The target is the mycobacterial lipoprotein LpqH: MPPGTAQVTINDHALPETHAVKCVPMGSLTAVTTGDSAVGTNAFVSNESALTAKSVNISNLGGFTGSFADGLQGAAGVTLQGYTYTIRGRAEGFDTDNASLRAVGTFTIKVAC

The starting binder is a nanobody, numbered sequentially along its chain: QVQLVESGGGLVQAGGSLRLSCTASGRTDGILLYAWFRQAPGKEREFLATVLVKSGITYYMDSVKGRFTISRDKGKNTVYLQMDSLKPEDTAVYYCTALVWTRNLRLYWGQGTQVTVSS

Computed backbone of the complex, before any changes:
């Protein structure tokens, strides 16, 4: 993928490619965002030893808002090919338009830093 | 839009402990994490530790793991760095930071607080 691009899939629904991508390294932790805080994702990945996902937050994408948090809820894995992260898993949350409806959202976040 | 004020720095003997505090003000609803950095004289800024706001997950660099503990007070937008078993090489200016996401992802810095560890 070209640097600065991302493709996000929520519940098997692929969203349009986006260039609203930010990546900020902080030691072995990298913060990765797609979109913005209202409609988008943020994720934190660590490469201290093995490449691992620490959290993923999804805001109003594909009708879903939810999160994965390592050791707390959901599950996720991450791979890196070149400069492209693939963060895949499932988040716990709700239907964004009906927050009383709890849901699980599957996600695939491909992001080229 | 986010302002960070550190406190709690000072002079301490080797082997001692010190607790740094940092209070965030302004538009704090976009903060994804708080982190501590330090800069010793003549050296580059060094990332030390972070806490993720939503999950509470913490992450530490090996140089401080086991000796430093980051924590926060959810009700006060306050983050702490507990520093134990201090060594002269921990002498530095310590910076509180916040990573804020709205449309841009930006790291905000406090003005720093001096920590001096005497032998």

All structures and binding outcomes here are computational predictions, and none has been measured.

## Trial 1: Positions 59 and 103

The first trial applies p.Tyr59Thr/p.Arg103Asn to the starting binder, our initial baseline. Tyr59 in CDR2 hydrogen-bonds to target Ser28 and rests against Ser28, Leu29 and Glu48, while Arg103 in CDR3 only grazes target Asp36.

The binder carrying this pair is predicted to underperform the baseline badly, and no reliable binding pose emerges. Losing the broad tyrosine ring is a plausible cause, but the two mutations cannot be judged separately.

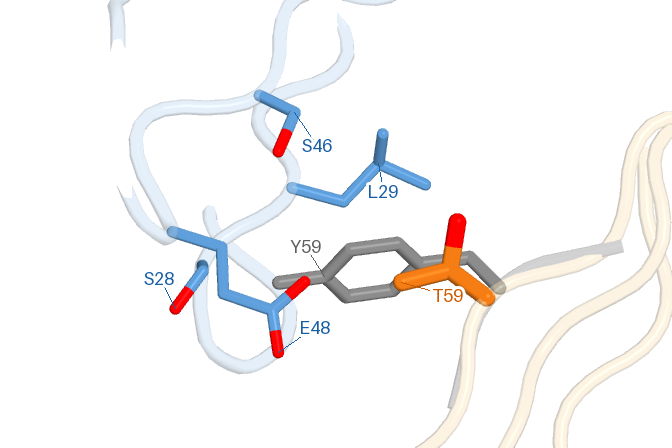
Here p.Tyr59Thr is laid onto the baseline pose near target Ser28, Leu29, Ser46 and Glu48, with the old side chain gray, the new one orange and target residues blue. Only one of the repeated predictions is pictured each time, with dashes for its possible hydrogen bonds; the text goes by what most predictions agree on, which may be fewer bonds.

## Trial 2: Positions 54 and 104

In p.Lys54Ser/p.Asn104Asp, both original residues are peripheral: Lys54 in CDR2 brushes target Asn57, and Asn104 in CDR3 brushes target Lys22.

After these mutations, the binder is expected to bind about as well as the baseline, which stays in place. Ser54 remains marginal, Asp104 forms a salt bridge with target Lys22, and binder Tyr59 gains a hydrogen bond to target Ser46. An exposed salt bridge may barely repay the cost of displacing water, or the serine may offset its benefit.

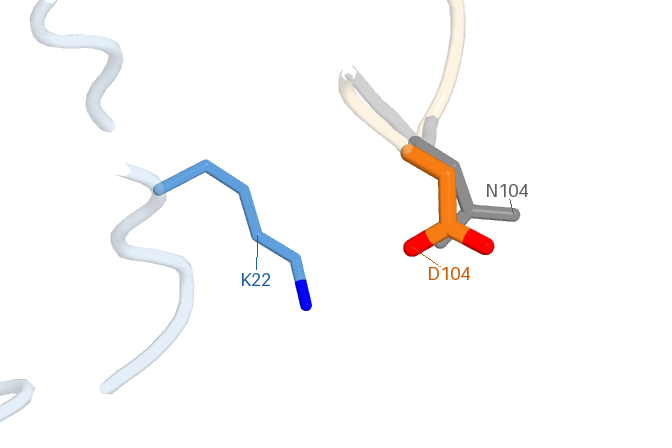
The p.Asn104Asp site is shown with target Lys22.

## Trial 3: Position 99

The mutation p.Leu99Met replaces a CDR3 leucine that lies against target Phe44.

In the calculations, it appears to compromise binding. Met99 reaches target Val24, Met26 and Ala31 as well as Phe44, but binder Tyr59 shifts toward target Lys54, losing its Ser28 hydrogen bond and Glu48 contact. The longer, more flexible chain may gain its extra contacts at the expense of the fit elsewhere.

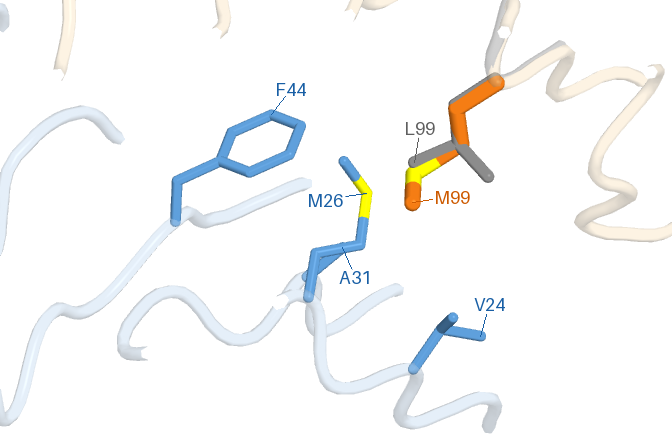
The p.Leu99Met site is shown with target Val24, Met26, Ala31 and Phe44.

## Trial 4: Position 107

With p.Leu107Glu, an acid replaces a CDR3 leucine that just skims target Met26.

Against the baseline, this variant loses on predicted affinity. Glu107 settles against target Val24, a nonpolar neighbour that cannot compensate a carboxylate for lost water, which may explain the penalty.

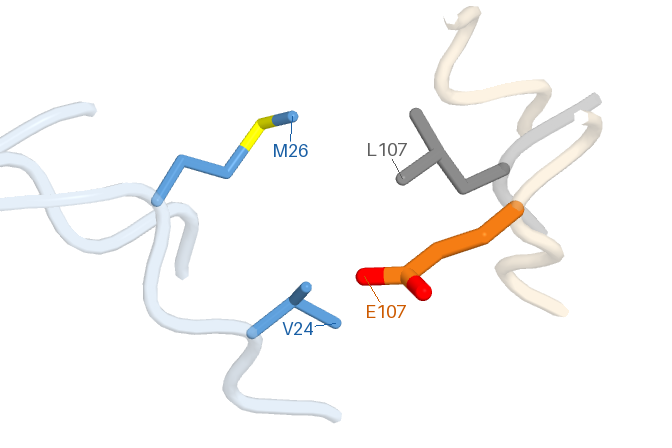
The p.Leu107Glu site is shown with target Val24 and Met26.

## Trial 5: Position 33

The mutation p.Leu33Thr shortens a CDR1 side chain that contacts target Met26 and Phe44.

For this variant, the model expects binding to hold, and the baseline is unchanged. Thr33 keeps the contact with target Phe44, although both it and binder Phe37 lose touch with Met26. Leucine's full reach seems dispensable here.

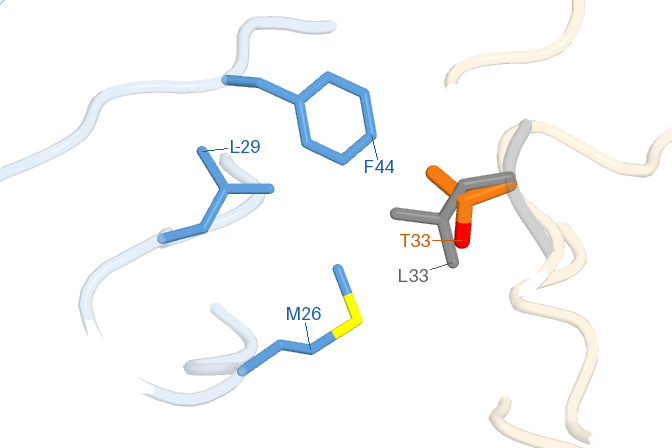
The p.Leu33Thr site is shown with target Met26, Leu29 and Phe44.

## Trial 6: Position 32

Next door in CDR1, p.Leu32Tyr replaces a leucine that nestles against target Asn42 and Phe44.

With this mutation, interaction with the target is predicted to be strongly disfavoured. The model cannot place the binder with confidence, so new contacts are unknown. A long, rigid ring may be too much for the space leucine occupies.

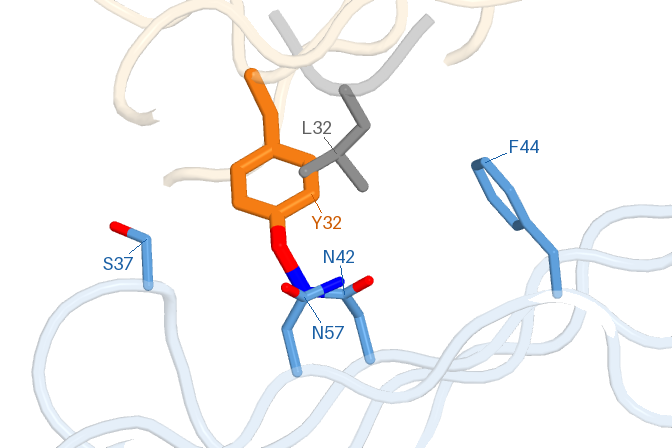
The p.Leu32Tyr site is shown with target Ser37, Asn42, Phe44 and Asn57.

## Trial 7: Position 104

The mutation p.Asn104Gln adds a methylene to the CDR3 amide that lightly touches target Lys22.

The binder carrying it is predicted to underperform the baseline. Gln104 makes no consistent contact with the target. So faint a lost contact hardly explains the drop, though asparagine, like aspartate, may suit the loop's shape better than glutamine does.

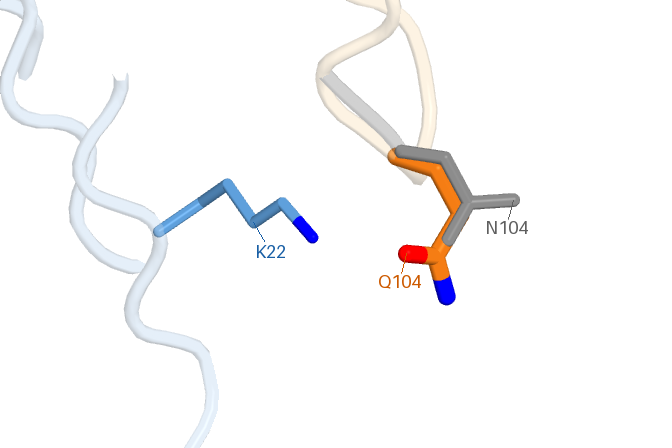
The p.Asn104Gln site is shown with target Lys22.

## Trial 8: Position 105

In p.Leu105Pro, the outgoing CDR3 leucine lies across target Lys22, Val24 and Thr33.

After this mutation, the binder shows a computed loss in affinity relative to the baseline. Pro105 retains only the Lys22 contact. Binder Leu107 moves onto target Val24, but the backbone-to-backbone hydrogen bond between binder Thr102 and target Ser37 disappears. Proline probably both covers less surface and distorts the loop.

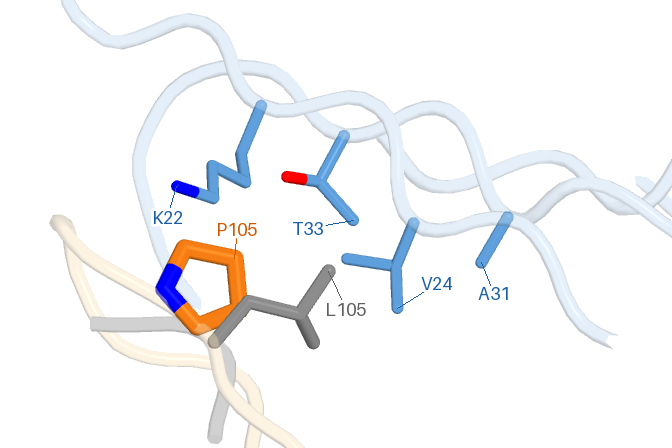
The p.Leu105Pro site is shown with target Lys22, Val24, Ala31 and Thr33.

## Trial 9: Positions 33 and 102

The pair p.Leu33Met/p.Thr102Tyr alters two loops. Leu33 in CDR1 touches target Met26 and Phe44, while Thr102 in CDR3 hydrogen-bonds to target Ser37 through the backbone.

In the model, the pair appears to weaken binding. Met33 keeps leucine's partners, and binder Leu107 gains contact with target Met26. Tyr102 preserves the backbone-to-backbone bond but loses a further hydrogen bond to target Ser37. That loss or methionine's length could be responsible, and this trial cannot distinguish them.

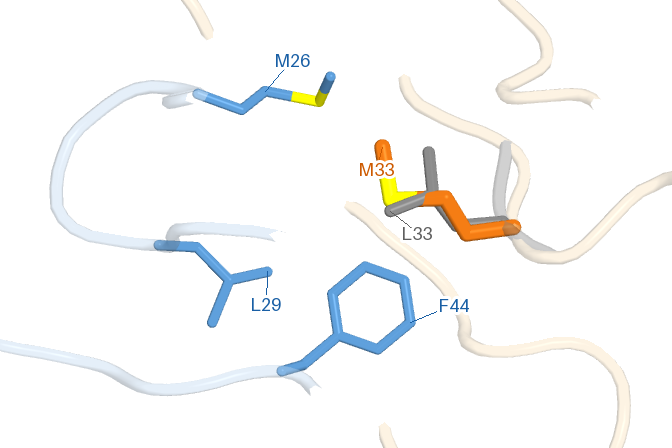
The p.Leu33Met site is shown with target Met26, Leu29 and Phe44.

## Trial 10: Positions 55 and 57

Both mutations in p.Ser55Tyr/p.Ile57Leu lie in CDR2. Ser55 scarcely reaches target Ala69 and Leu72, and Ile57 rests on target Ala69 and Asp70.

Against the baseline, this variant wins on predicted affinity and becomes the new baseline. Tyr55 covers target Ser67, Ala69 and Leu72 and hydrogen-bonds to Ser67, as binder Lys54 now does too. Leu57 trades target Asp70 for Leu72. Together, the pair seems to make better use of a patch offering both nonpolar surface and a hydroxyl partner.

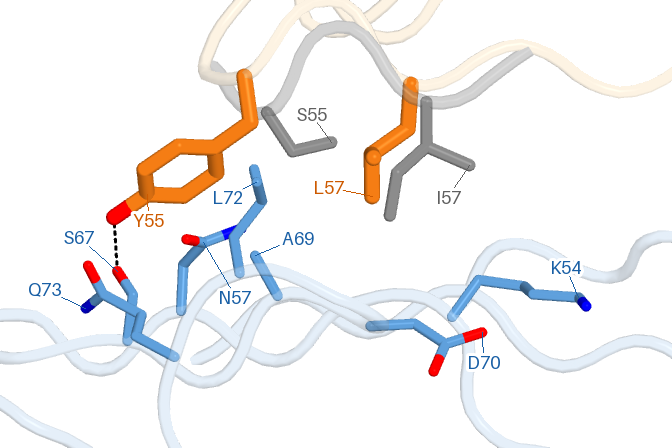
The p.Ser55Tyr/p.Ile57Leu sites are shown with target residues including Ser67, Ala69, Asp70, Leu72 and Gln73.

## Trial 11: Position 59

The mutation p.Tyr59Phe removes a hydroxyl from CDR2. In the current baseline, Tyr59 hydrogen-bonds to target Ser28 and Ser46 and contacts Leu29, Ser46 and Glu48.

For this variant, the model expects binding to stay level, so tyrosine is kept. Phe59 lies against target Leu29 and Lys54 without those hydrogen bonds, and binder Leu57 slips off target Ala69. Alongside the first trial, this hints that the ring matters more than its hydroxyl.

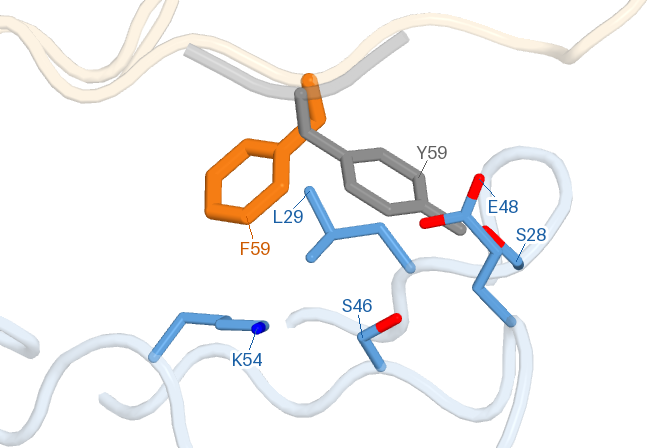
The p.Tyr59Phe site is shown with target Ser28, Leu29, Ser46, Glu48 and Lys54.

## Trial 12: Position 33

With p.Leu33Ala, the CDR1 leucine touching target Met26 and Phe44 is cut back to a methyl group.

Interaction with the target is predicted to be favoured, and the mutation joins the baseline. Ala33 still meets target Phe44, and binder Leu105 gains a contact with target Ala31. Less bulk may let the surrounding residues settle closer. Threonine's earlier tie, on a different baseline, suggests that partial trimming may not be enough.

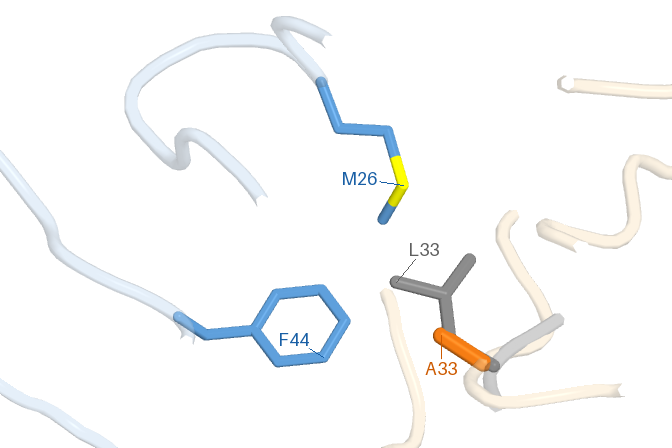
The p.Leu33Ala site is shown with target Met26 and Phe44.

## Trial 13: Position 52

The mutation p.Leu52Phe enlarges a CDR2 residue that leans on target Phe44.

The binder carrying it is predicted to match the baseline, and leucine stays. Phe52 touches target Leu29 and Lys54 in addition to Phe44. There is apparently room for a ring, but the contacts do not explain why wider coverage brings no benefit.

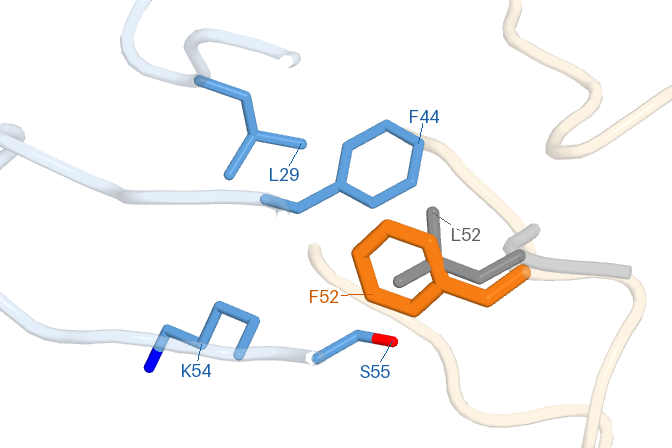
The p.Leu52Phe site is shown with target Leu29, Phe44, Lys54 and Ser55.

## Trial 14: Position 35

At the end of CDR1, p.Ala35Pro replaces an alanine that makes only glancing contact with target Met26.

After this mutation, the binder shows a computed gain in affinity, and the variant becomes the baseline. Pro35 sits against target Met26. In the binder's framework, Phe47 now reaches target Leu29, and Met61 meets target Gly27 and Ser28. The compact nonpolar ring probably fills a small gap and helps seat the framework against this target turn.

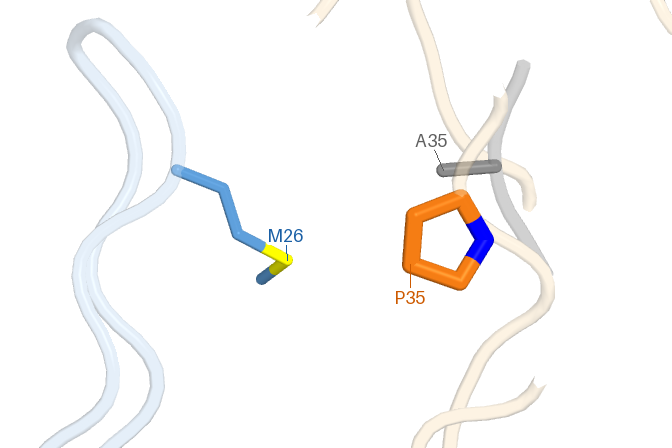
The p.Ala35Pro site is shown with target Met26.

## Trial 15: Position 101

The mutation p.Trp101Phe shrinks a CDR3 ring that spreads over target Thr33, Asp36, Ser37, Gly40, Thr41 and Asn42.

In the calculations, its effect on binding appears neutral, and tryptophan is retained. Phe101 gives up target Gly40 and Thr41, picks up Gly35 and keeps the rest. Either flat aromatic face seems able to cover this surface of mostly small, polar residues.

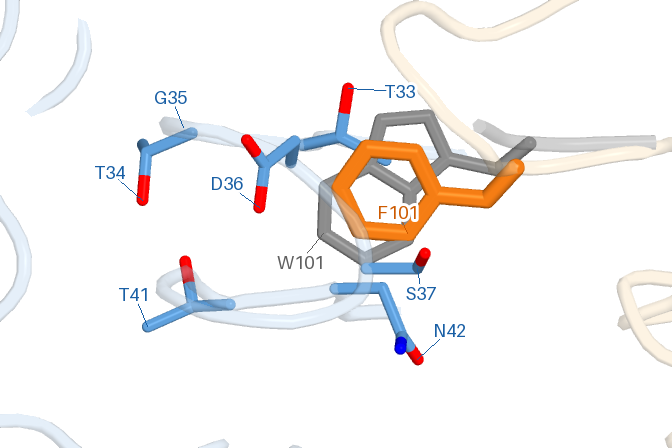
The p.Trp101Phe site is shown with target residues including Thr33, Gly35, Asp36, Ser37, Thr41 and Asn42.

## Trial 16: Position 33

In p.Ala33Phe, an aromatic ring replaces the CDR1 methyl group that touches target Phe44.

Against the baseline, this variant loses heavily on predicted affinity. Phe33 gains no new partner, and CDR2 is disturbed: binder Lys54 switches its hydrogen bond from target Ser67 to Asn57, while binder Tyr55 loses close contact with target Ser67 and Gln73. The ring probably acts as a wedge, consistent with alanine faring best here.

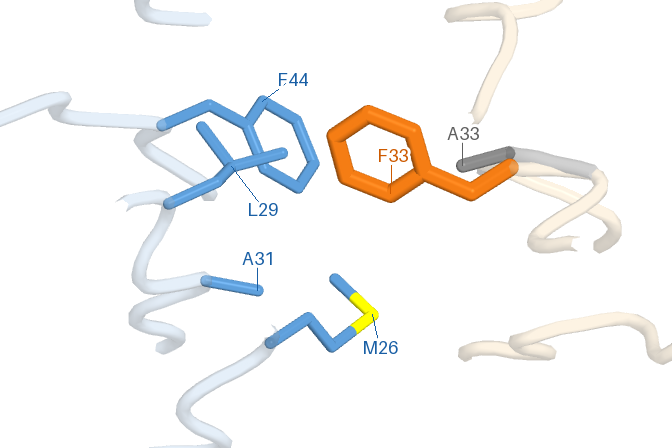
The p.Ala33Phe site is shown with target Met26, Leu29, Ala31 and Phe44.

## Trial 17: Position 57

The mutation p.Leu57Ile restores the original CDR2 residue in place of a leucine that contacts target Ala69 and Leu72.

For this reversion, the model expects binding to hold, so Leu57 remains. Ile57 keeps only the Ala69 contact. Because either isomer serves in this background, Tyr55 probably supplies most of the predicted gain in trial 10.

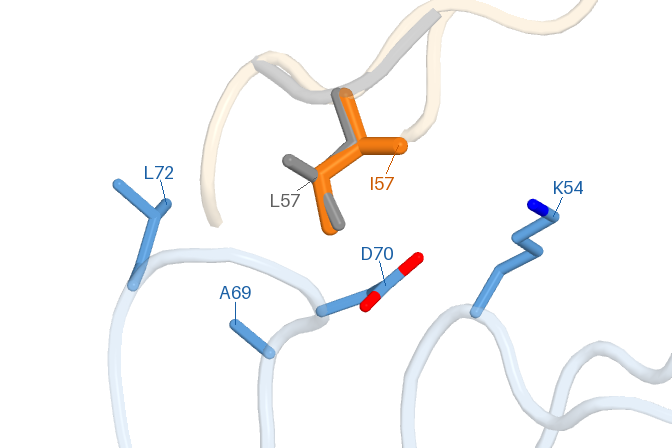
The p.Leu57Ile site is shown with target Lys54, Ala69, Asp70 and Leu72.

## Trial 18: Position 107

With p.Leu107Ser, a small polar residue replaces the CDR3 leucine, which now grazes target Val24.

Interaction with the target is predicted to be essentially unaffected, and the baseline stands. Ser107 has no persistent target contact, while binder Leu99 and Leu105 lose touch with target Val24 and Ala31, respectively. Leucine seems to contribute little here, so glutamate's earlier penalty more likely reflects its charge.

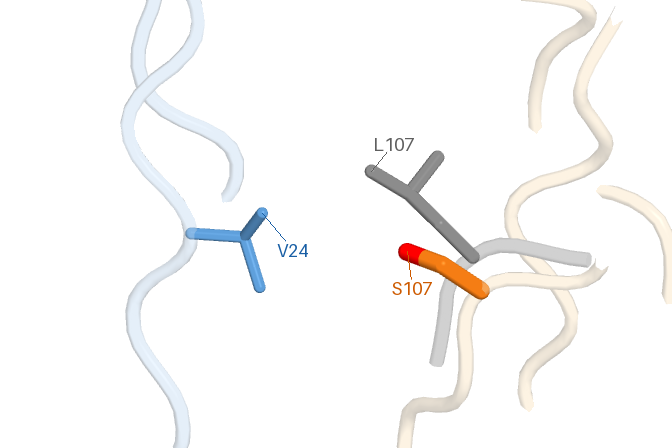
The p.Leu107Ser site is shown with target Val24.

## The resulting design

The best design carries p.Leu33Ala/p.Ala35Pro/p.Ser55Tyr/p.Ile57Leu. It has a confidently modelled interface and is predicted to bind far better than the starting nanobody.

Its sequence is: QVQLVESGGGLVQAGGSLRLSCTASGRTDGILAYPWFRQAPGKEREFLATVLVKYGLTYYMDSVKGRFTISRDKGKNTVYLQMDSLKPEDTAVYYCTALVWTRNLRLYWGQGTQVTVSS

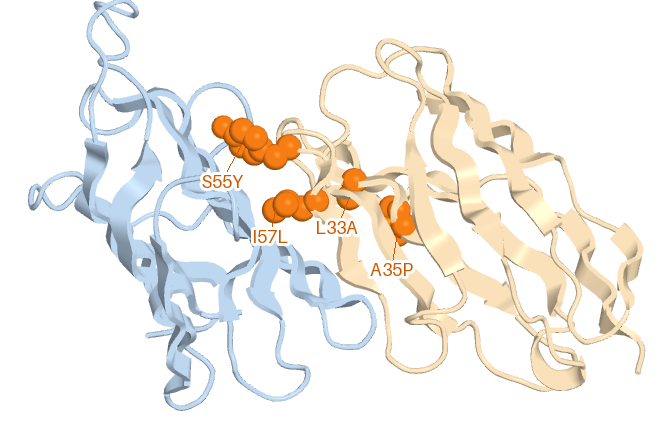
The final complex is shown with the target pale blue, the binder pale orange and the mutated side chains as orange spheres.

## What the predictions favor

LpqH appears to want a close nonpolar fit over its Val24, Met26 and Phe44. On the binder, the predictions favor leucine at 32, 99 and 105, tiny alanine at 33 and proline at 35. Position 52 accepts leucine or phenylalanine.

Around that centre, they favor aromatic residues: tyrosine at 55 for target Ser67, Ala69 and Leu72, tyrosine or phenylalanine at 59 beside target Leu29, and tryptophan or phenylalanine at 101 over the target loop containing Asp36 and Ser37. Either leucine or isoleucine suits 57. The favored design also keeps binder Thr102's backbone bond to target Ser37 and framework Lys65's salt bridge with target Glu48, though neither is tested alone.

The predictions argue against aromatic bulk at binder positions 32 and 33, methionine at 99, glutamine at 104, proline at 105 and glutamate at 107. Extra contacts alone are a poor guide, and the modelled gains come with mutations that also help neighbouring binder residues meet the target.